# Mutating an antibody Fv against the molybdopterin synthase sulfur carrier subunit

A loop glutamate, ringed by heavy-chain side chains, is the landmark of this site on the molybdopterin synthase sulfur carrier subunit from Bacillales. Every structure and binding outcome here is computed rather than measured.

Target sequence: MISILFFAQLQESMGQAQMEVPLAGKTVAEVKAWLEKEYPLLSLGQVMTAVNEEFARDQTIVNEGDQVAFIPPISGG

Starting Fv: VH: QVQLVQSGAEVKKPGASVKVSCKASGYISDISNQHWVRQAPGQGLEWMGRIFIPKGTAKYAPRLQDRVTMTRDTSTSTVYMELSSLRSEDTAVYYCARFEYEPDSSTVVWGQGTTVTVSS VL: DVVMTQSPLSLPVTLGQPASISCKSSQSLIDSNGDILLNWFQQRPGQSPRRLIYKASIRDSGVPDRFSGSGSGTDFTLKISRVEAEDVGVYYCMQELKGRLTFGQGTRLEIK

In silico complex, binder last:
């Protein structure tokens, strides 16, 4: 299980700030793809990603208990 | 052209507290870690901790964790570092540094430094 | 805790000559994705530090190409191919594993 955090307009689109998903062992790219499939109106192509509060790339592997934050670009301006 | 502007120099007595501010101006992203680093006279750089700005959660250096608190105010783009129970060895220049993350790159921006003098 | 050890601590160099600074870490700085989390900073007299190199070998924006970084795992080197007067200052390596930073002791570069 990993925890996904949504910020700004992503939070609004999801109707929630957080969810738990059974995607430990997947890459960030695979997590994004799974979410876009489950929630077709969600777009994660341009988000910044943090894993456990550190910048993460699409190839980063997420582990059991990790917190994955998706932050849309240019939230302040 | 992100800039970090820190509050002015402070002179404190032993046992007091100091709170240094670090205001970001210019274009910034919401995904940032902001670090505090200090440098005693004639000494090297010492990491104090960092705050993850989106959540406001902090990690501290073990030597300082009982005395340091980092907070942020997103409405003013300002981060604060407070160091309590000051001692003479806390005399240093205190720097803030922000890691800005963009697709394809990263940058580190330093504040100008804040001199804190602790004298009996 | 990761310990960072620099050598030399003092580096007098003749103007126009090369300079080399070593940094060793107490543990590997390679993360699970193969990124090397080693940075080099320059601090000129009276100024805030400035990043020169990240991921061991990538020059930061605006850094002259006479600066280069190399190394793997635990052993890292910063090289200046031809020292200029503006290069006077203190150089620090820094690791950033898991968002915790550790600096080397610093290397003071001076012109002879």
């Amino acid at each position: 299980m990993i925890s996904i955090l949504f910020f700004a307009q992503l939070q609004e689109s999801m109707g929630q700030a957080q969810m738990e998903v059974p995607l430990a062992g997947k890459t960030v790219a695979e997590v994004k793809a799974w979410l876009e499939k489950e929630y077709p109106l969600l777009s994660l192509g341009q988000v910044m990603t943090a894993v456990n509060e550190e910048f993460a790339r699409d190839q980063t592997i997420v582990n059991e208990g990790d917190q994955v934050a998706f932050i849309p670009p240019i939230s302040g301006g | 052209q992100v800039q970090l502007v820190q509050s002015g120099a402070e002179v404190k007595k032993p046992g007091a507290s100091v709170k240094v501010s670090c205001k970001a101006s210019g274009y910034i992203s919401d995904i940032s870690n902001q670090h505090w680093v200090r440098q005693a006279p004639g000494q090297g750089l010492e990491w104090m901790g960092r705050i993850f700005i989106p959540k406001g959660t902090a990690k501290y250096a073990p030597r300082l964790q009982d005395r340091v608190t980092m907070t942020r105010d997103t409405s003013t783009s300002t981060v604060y570092m407070e160091l309590s129970s000051l001692r003479s060895e806390d005399t240093a220049v205190y720097y803030c540094a922000r890691f800005e993350y963009e697709p394809d790159s990263s940058t580190v921006v330093w504040g100008q430094g804040t001199t804190v003098t602790v004298s009996s | 805790d990761v310990v960072m050890t620099q050598s030399p601590l003092s580096l007098p160099v003749t103007l126009g000559q090369p300079a080399s600074i070593s940094c060793k870490s107490s543990q590997s700085l390679i993360d699970s994705n193969g990124d090397i989390l080693l940075n080099w900073f320059q601090q000129r007299p009276g100024q805030s530090p400035r990043r020169l190199i990240y991921k061991a070998s990538i020059r930061d924006s605006g850094v002259p190409d006479r600066f280069s970084g190399s190394g793997s795992g635990t052993d890292f080197t910063l090289k200046i191919s031809r020292v200029e007067a503006e290069d006077v200052g203190v150089y620090y390596c820094m690791q950033e594993l898991k968002g915790r930073l550790t600096f080397g002791q610093g290397t003071r570069l001076e012109i002879k």

Numbering is sequential along each chain, and binder residues are labelled heavy or light. The glutamate, target Glu53, starts out with a salt bridge to heavy Arg50 and hydrogen bonds to heavy Thr57 and Asn33. Nearby, heavy Ile31 rests on target strand residues Met48, Ala50 and Ile71, while the light chain reaches target Thr60.

## Round 1: light G99K

Light Gly99, in CDR-L3, only grazes target Glu54. Following G99K, the complex is predicted to show severely impaired binding. No reliable pose emerges. Lysine might seem a natural partner for glutamate, but this loop may need glycine's small size or backbone freedom.

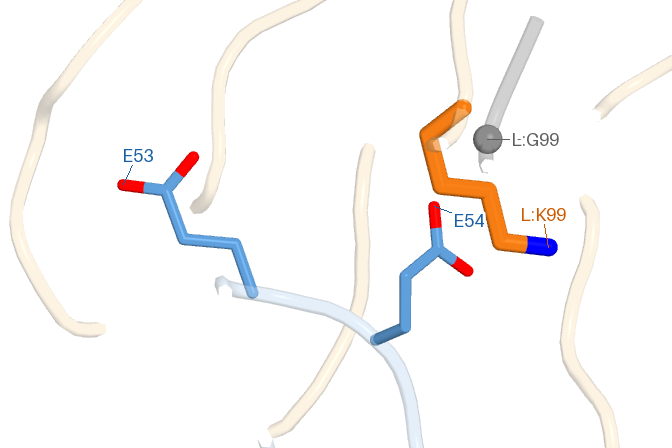
Light G99K near target Glu53 and Glu54, with the old residue gray, the new one orange and the target's residues blue. Dashes in these pictures mark polar contacts in a single prediction; the description keeps to bonds found in a majority of the models.

## Round 2: heavy F52H and E102I

Heavy Phe52, in CDR-H2, lies against target Ala50 and Glu53, while heavy Glu102, in CDR-H3, brushes target Met48. The F52H/E102I variant shows far poorer predicted binding, and its placement is uncertain. Histidine would offer a smaller, more polar face to the target, though the two mutations cannot be separated here.

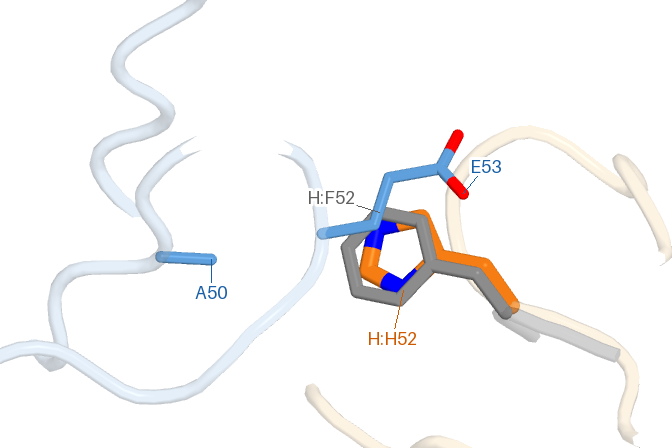
Heavy F52H beside target Ala50 and Glu53.

## Round 3: heavy F52M

Now heavy Phe52 changes alone, trading its ring over target Ala50 and Glu53 for methionine. The variant is predicted to engage the target far less strongly than the best design so far, still the start. It finds no dependable pose, which suggests that a flexible hydrophobic chain cannot stand in for the flat ring.

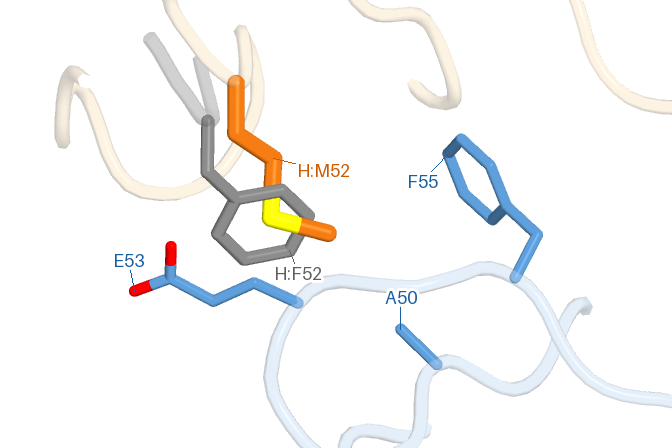
Heavy F52M with target Ala50, Glu53 and Phe55.

## Round 4: heavy N33Y and P54W

Heavy Asn33, in CDR-H1, hydrogen-bonds to the backbone of target Glu53, and heavy Pro54, in CDR-H2, meets target Phe7 and Ile71. In this model, N33Y with P54W appears to leave the binder much worse at binding. There is no trustworthy pose to inspect, but either bulky ring could crowd a close-fitting surface.

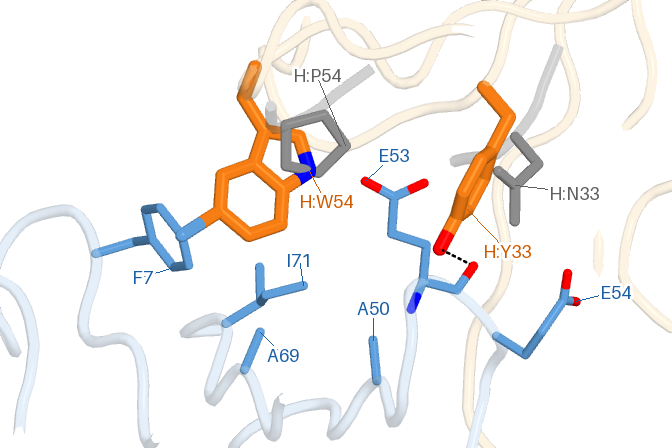
Heavy P54W and N33Y among target Phe7, Ala50, Glu53 and Ile71.

## Round 5: heavy P54M and T57K

Heavy Pro54 leans on target Phe7 and Ile71, and heavy Thr57, in the same loop, hydrogen-bonds to target Glu53. The computed outcome of P54M with T57K is a greatly destabilized complex, with no settled geometry. Losing either proline's rigidity or threonine's hydrogen bond could be responsible, despite lysine's complementary charge.

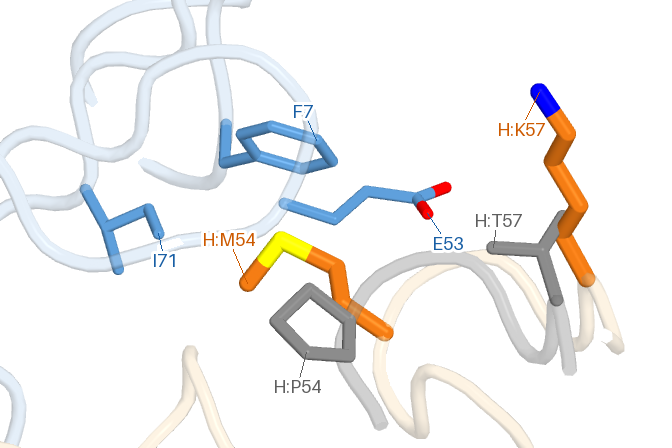
Heavy P54M and T57K with target Phe7, Glu53 and Ile71.

## Round 6: heavy E102D

This mutation shortens heavy Glu102, which skims target Met48, while keeping its charge. Following E102D, the complex shows essentially unchanged predicted binding. The aspartate has no lasting target contact, and heavy Pro103 leaves target Met48, so neither contact seems to contribute much. The start remains the best design so far.

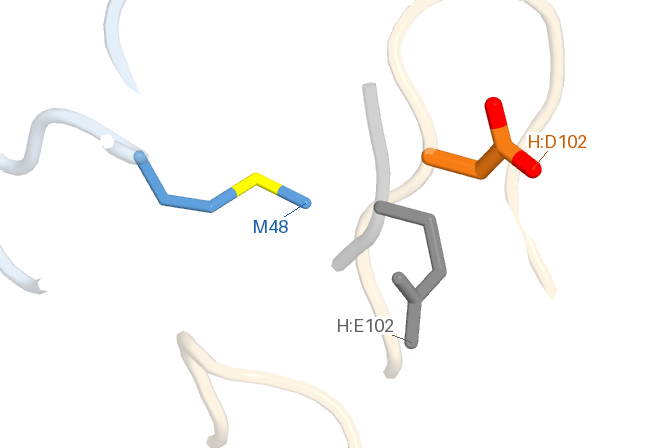
Heavy E102D near target Met48.

## Round 7: heavy F52Y and Y101V

Heavy Phe52 covers target Ala50 and Glu53, and heavy Tyr101, in CDR-H3, sits against target Phe55. The F52Y/Y101V variant shows much poorer modelled binding and cannot be placed reliably. The added hydroxyl may not fit, or valine may be too short to reach target Phe55, or both.

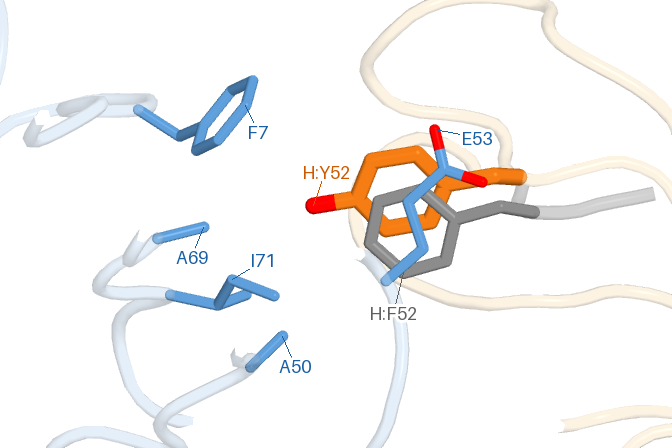
Heavy F52Y among target Phe7, Ala50, Glu53, Ala69 and Ile71.

## Round 8: light S32I

Light Ser32, in CDR-L1, makes no persistent contact with the target. The S32I variant is predicted to engage the target more strongly than the best design so far. Isoleucine settles against target Val51 and Thr60, probably burying surface that serine leaves open. That apparently outweighs light Asp31 coming near the like-charged target Glu54. The mutation is carried forward.

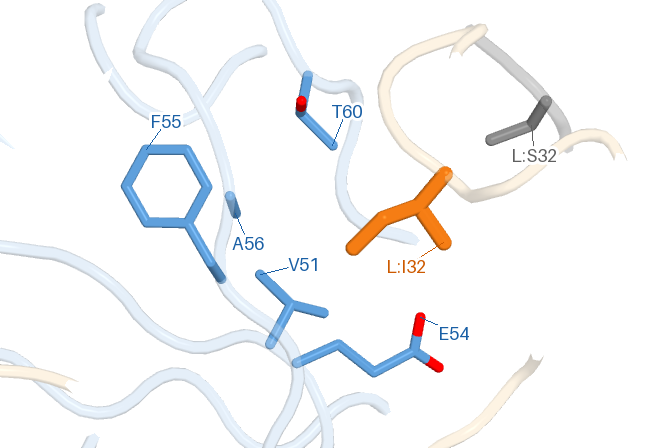
Light S32I with target Val51, Ala56 and Thr60, the old binder superposed on the new pose.

## Round 9: heavy I28K and E102W

Heavy Ile28, in CDR-H1, makes glancing contact with target Ile74, as heavy Glu102 does with target Met48 and Phe55. In this model, I28K with E102W appears to leave the binder far better at binding, and both are kept.

Heavy Trp102 lies on target Met48, which heavy Pro103 gives up, while heavy Lys28 finds no stable partner. Heavy Lys55 gains contact with target Glu53, and light Asp31 is no longer close to target Glu54. An indole against methionine is a plausible source of the gain, but neither mutation is tested alone.

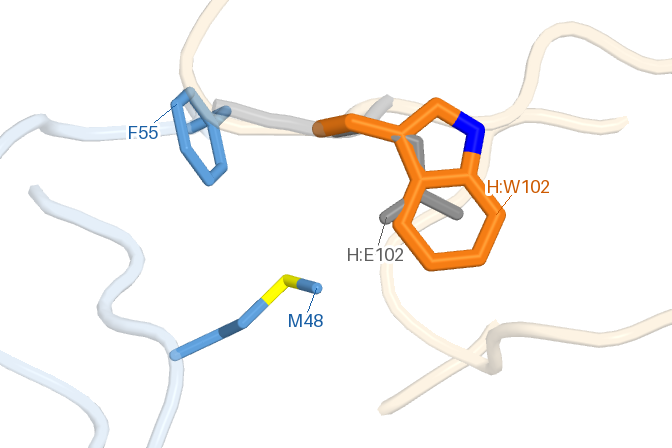
Heavy E102W beside target Met48 and Phe55.

## Round 10: light N33Y

Light Asn33, in CDR-L1, hydrogen-bonds to target Thr60 and the backbone of target Phe55 and Arg57, and also rests against that arginine. Following N33Y, the complex shows sharply impaired computed binding, with no credible pose. Tyrosine probably cannot reproduce the bonds of a compact amide so close to the target's main chain.

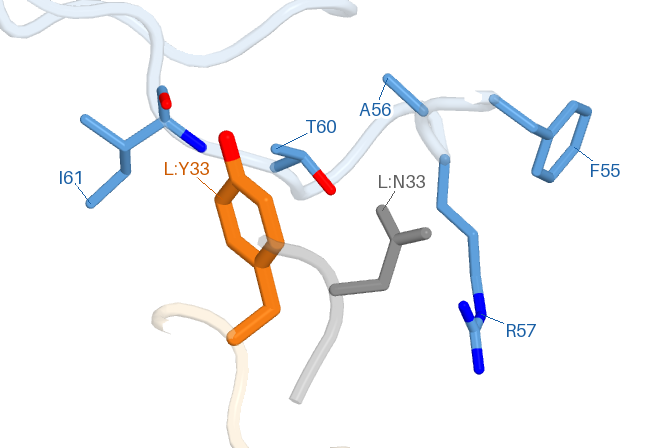
Light N33Y superposed on the earlier design's pose, with target Phe55, Arg57 and Thr60.

## Round 11: heavy T57V

Heavy Thr57 hydrogen-bonds to target Glu53, and valine swaps its hydroxyl for a methyl. The T57V variant shows far poorer predicted binding. Valine still touches the glutamate but cannot bond to it. Light Asn33 adds a contact with target Ala56, and heavy Trp102 loses target Met48. With shape nearly conserved, the missing hydroxyl is the likely cause.

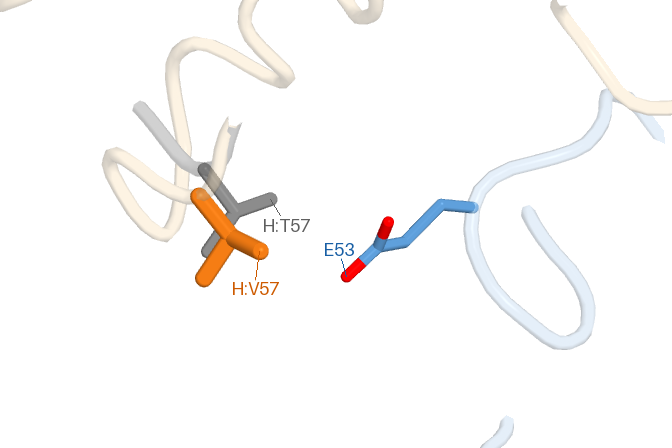
Heavy T57V beside target Glu53.

## Round 12: heavy T57Y

Here heavy Thr57, the hydrogen-bond partner of target Glu53, gives way to a longer hydroxyl-bearing residue. The T57Y variant is expected to engage the target much less strongly than the best design so far. Tyrosine lies against the glutamate without bonding to it, presumably because its hydroxyl reaches too far. Light Lys98 gains a backbone hydrogen bond to target Glu54, but heavy Phe52 loses target Ala50, and heavy Lys55 loses its packing against target Leu5 and Glu53.

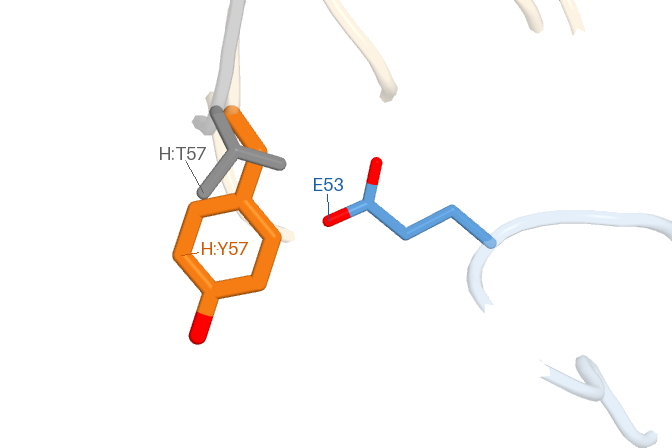
Heavy T57Y beside target Glu53.

## Round 13: heavy Y27H and light I32L

Heavy Tyr27, in CDR-H1, just reaches target Gly76 and Gly77, while light Ile32 nestles against target Val51, Ala56 and Thr60. In this model, Y27H with I32L appears to leave the binder far worse at binding.

Heavy His27 has no regular contact, whereas light Leu32 keeps isoleucine's partners and adds target Glu54. Heavy Pro103 replaces heavy Trp102 on target Met48, giving up target Phe55 and a backbone hydrogen bond to target Arg57. These shifts do not clearly explain so large a loss or single out either mutation.

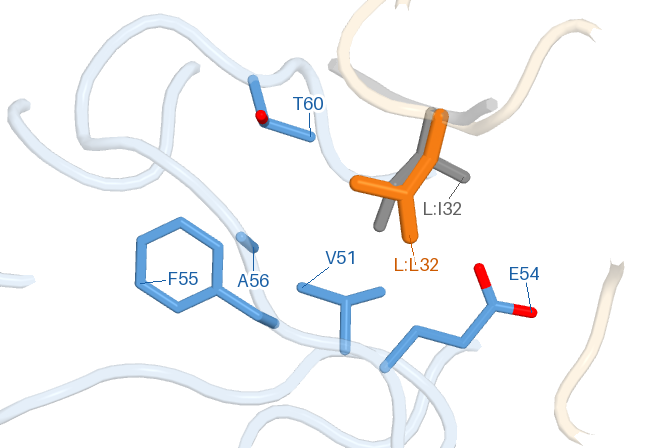
Light I32L among target Val51, Glu54, Ala56 and Thr60.

## Round 14: light N33K

Lysine replaces light Asn33, which bonds to target Thr60 and the backbone of target Phe55 and Arg57. The predicted outcome of N33K is a severely destabilized complex, without a well-defined pose. Lysine probably misses the amide's hydrogen bonds, and it would bring positive charge near target Arg57.

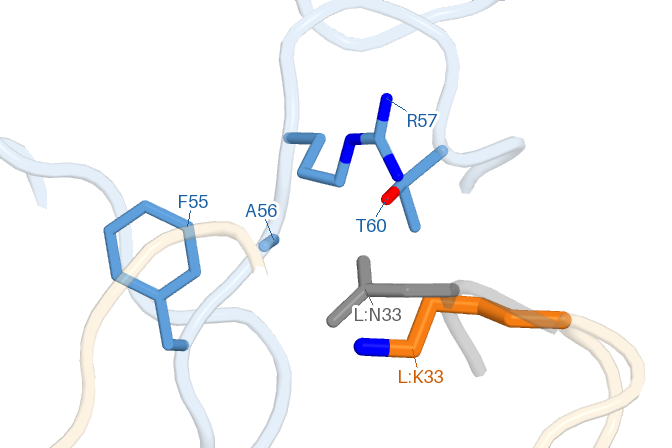
Light N33K with target Phe55, Ala56, Arg57 and Thr60.

## Round 15: heavy Y101W

This mutation enlarges the ring that heavy Tyr101 presents to target Phe55. Following Y101W, the complex shows greatly impaired binding in the prediction. Tryptophan keeps that contact, and light Asn33 gains target Ala56. However, heavy Pro103 loses target Phe55 and its backbone bond to target Arg57, and heavy Lys55 comes off target Glu53. The larger ring may unsettle the surrounding fit.

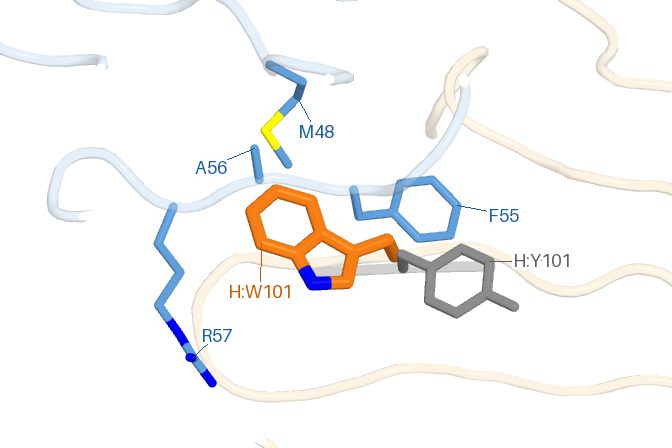
Heavy Y101W among target Met48, Phe55, Ala56 and Arg57.

## Round 16: light N33I

Light Asn33, with its hydrogen bonds to target Phe55, Arg57 and Thr60, is exchanged for a nonpolar residue of broadly similar length. The N33I variant shows much poorer computed binding and no convincing pose. Taken with tyrosine and lysine, this suggests that the position needs the amide's hydrogen bonding as well as a short side chain.

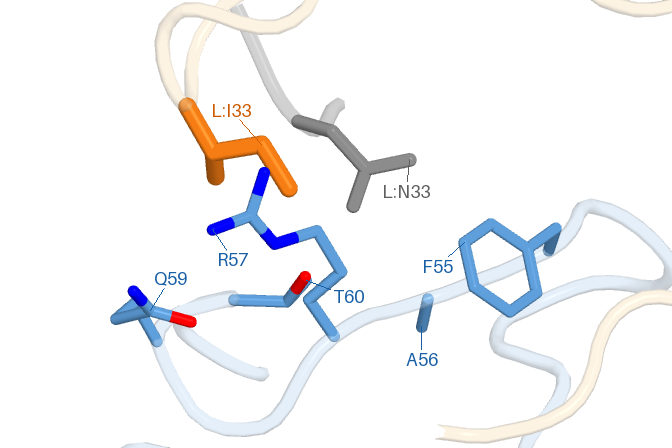
Light N33I with target Phe55, Arg57, Gln59 and Thr60.

## Round 17: heavy D30P

Heavy Asp30, in CDR-H1, sits against target Ile74. The D30P variant is predicted to engage the target more strongly than the best design so far, and it is carried forward. Proline contacts target Met48, Ile71 and Pro72, a nonpolar patch that probably suits its ring better than a carboxylate. The gain comes even though heavy Trp102 leaves target Met48 and heavy Pro103 lets go of target Phe55 and Arg57.

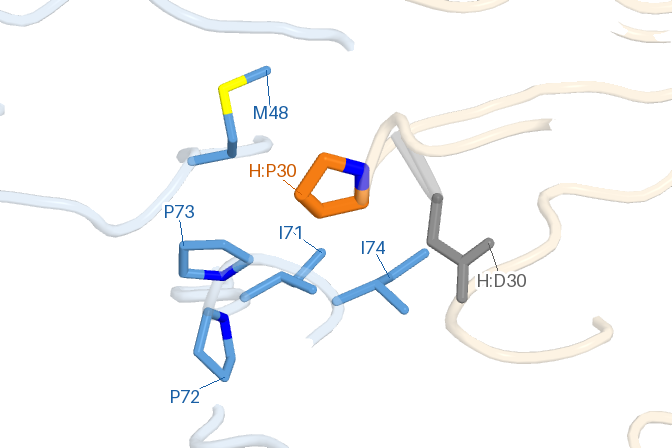
Heavy D30P among target Met48, Ile71, Pro72 and Ile74.

## Round 18: heavy P30L

Leucine now replaces heavy Pro30, which spans target Met48, Ile71 and Pro72. In this model, P30L appears to leave the binder worse at binding. Leucine holds only target Ile71, and heavy Ile31 loses target Ala50, although heavy Trp102 and Pro103 recover the contacts lost in round 17. Proline's compact shape or fixed backbone therefore seems to matter beyond its hydrophobicity.

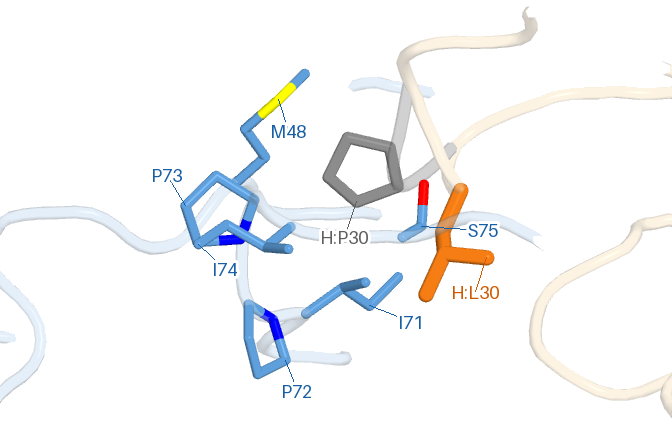
Heavy P30L among target Met48, Ile71, Pro72 and Ile74.

## The best design overall

The round 17 design, carrying light S32I and heavy I28K, D30P and E102W, comes out on top. It is predicted to bind far better than the start, with a confidently modelled interface.

Final Fv: VH: QVQLVQSGAEVKKPGASVKVSCKASGYKSPISNQHWVRQAPGQGLEWMGRIFIPKGTAKYAPRLQDRVTMTRDTSTSTVYMELSSLRSEDTAVYYCARFEYWPDSSTVVWGQGTTVTVSS VL: DVVMTQSPLSLPVTLGQPASISCKSSQSLIDINGDILLNWFQQRPGQSPRRLIYKASIRDSGVPDRFSGSGSGTDFTLKISRVEAEDVGVYYCMQELKGRLTFGQGTRLEIK

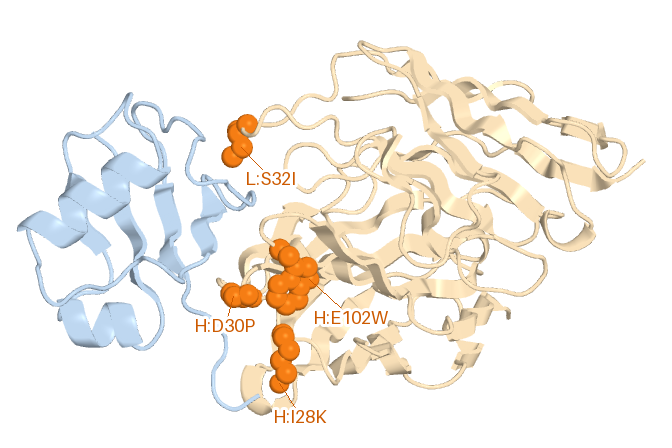
The whole final complex, with the target pale blue, the binder pale orange and side chains that differ from the start as orange spheres.

## What this target wants from a binder

The predictions favor a closely fitted setting for target Glu53: salt bridges from heavy Arg50 and Lys55, a short hydroxyl side chain at heavy Thr57 and a phenyl ring at heavy Phe52. Along target Phe55 to Thr60, they favor the small amide of light Asn33, and tyrosine over tryptophan at heavy position 101. Light Asp35 pairs with target Arg57, although the like-charged light Lys55 remains nearby.

On nonpolar surfaces, they favor compact hydrophobic residues, with heavy Pro30, Ile31 and Pro54 around target Ile71, and light Ile32 against target Val51. Heavy Lys28 and Trp102 are supported only as a pair, and neither keeps a steady target contact in the final model.

The changes to avoid, on these predictions, are removing the hydrogen bonds of heavy Thr57 or light Asn33, putting lysine in place of light Gly99, and enlarging residues that already fit closely.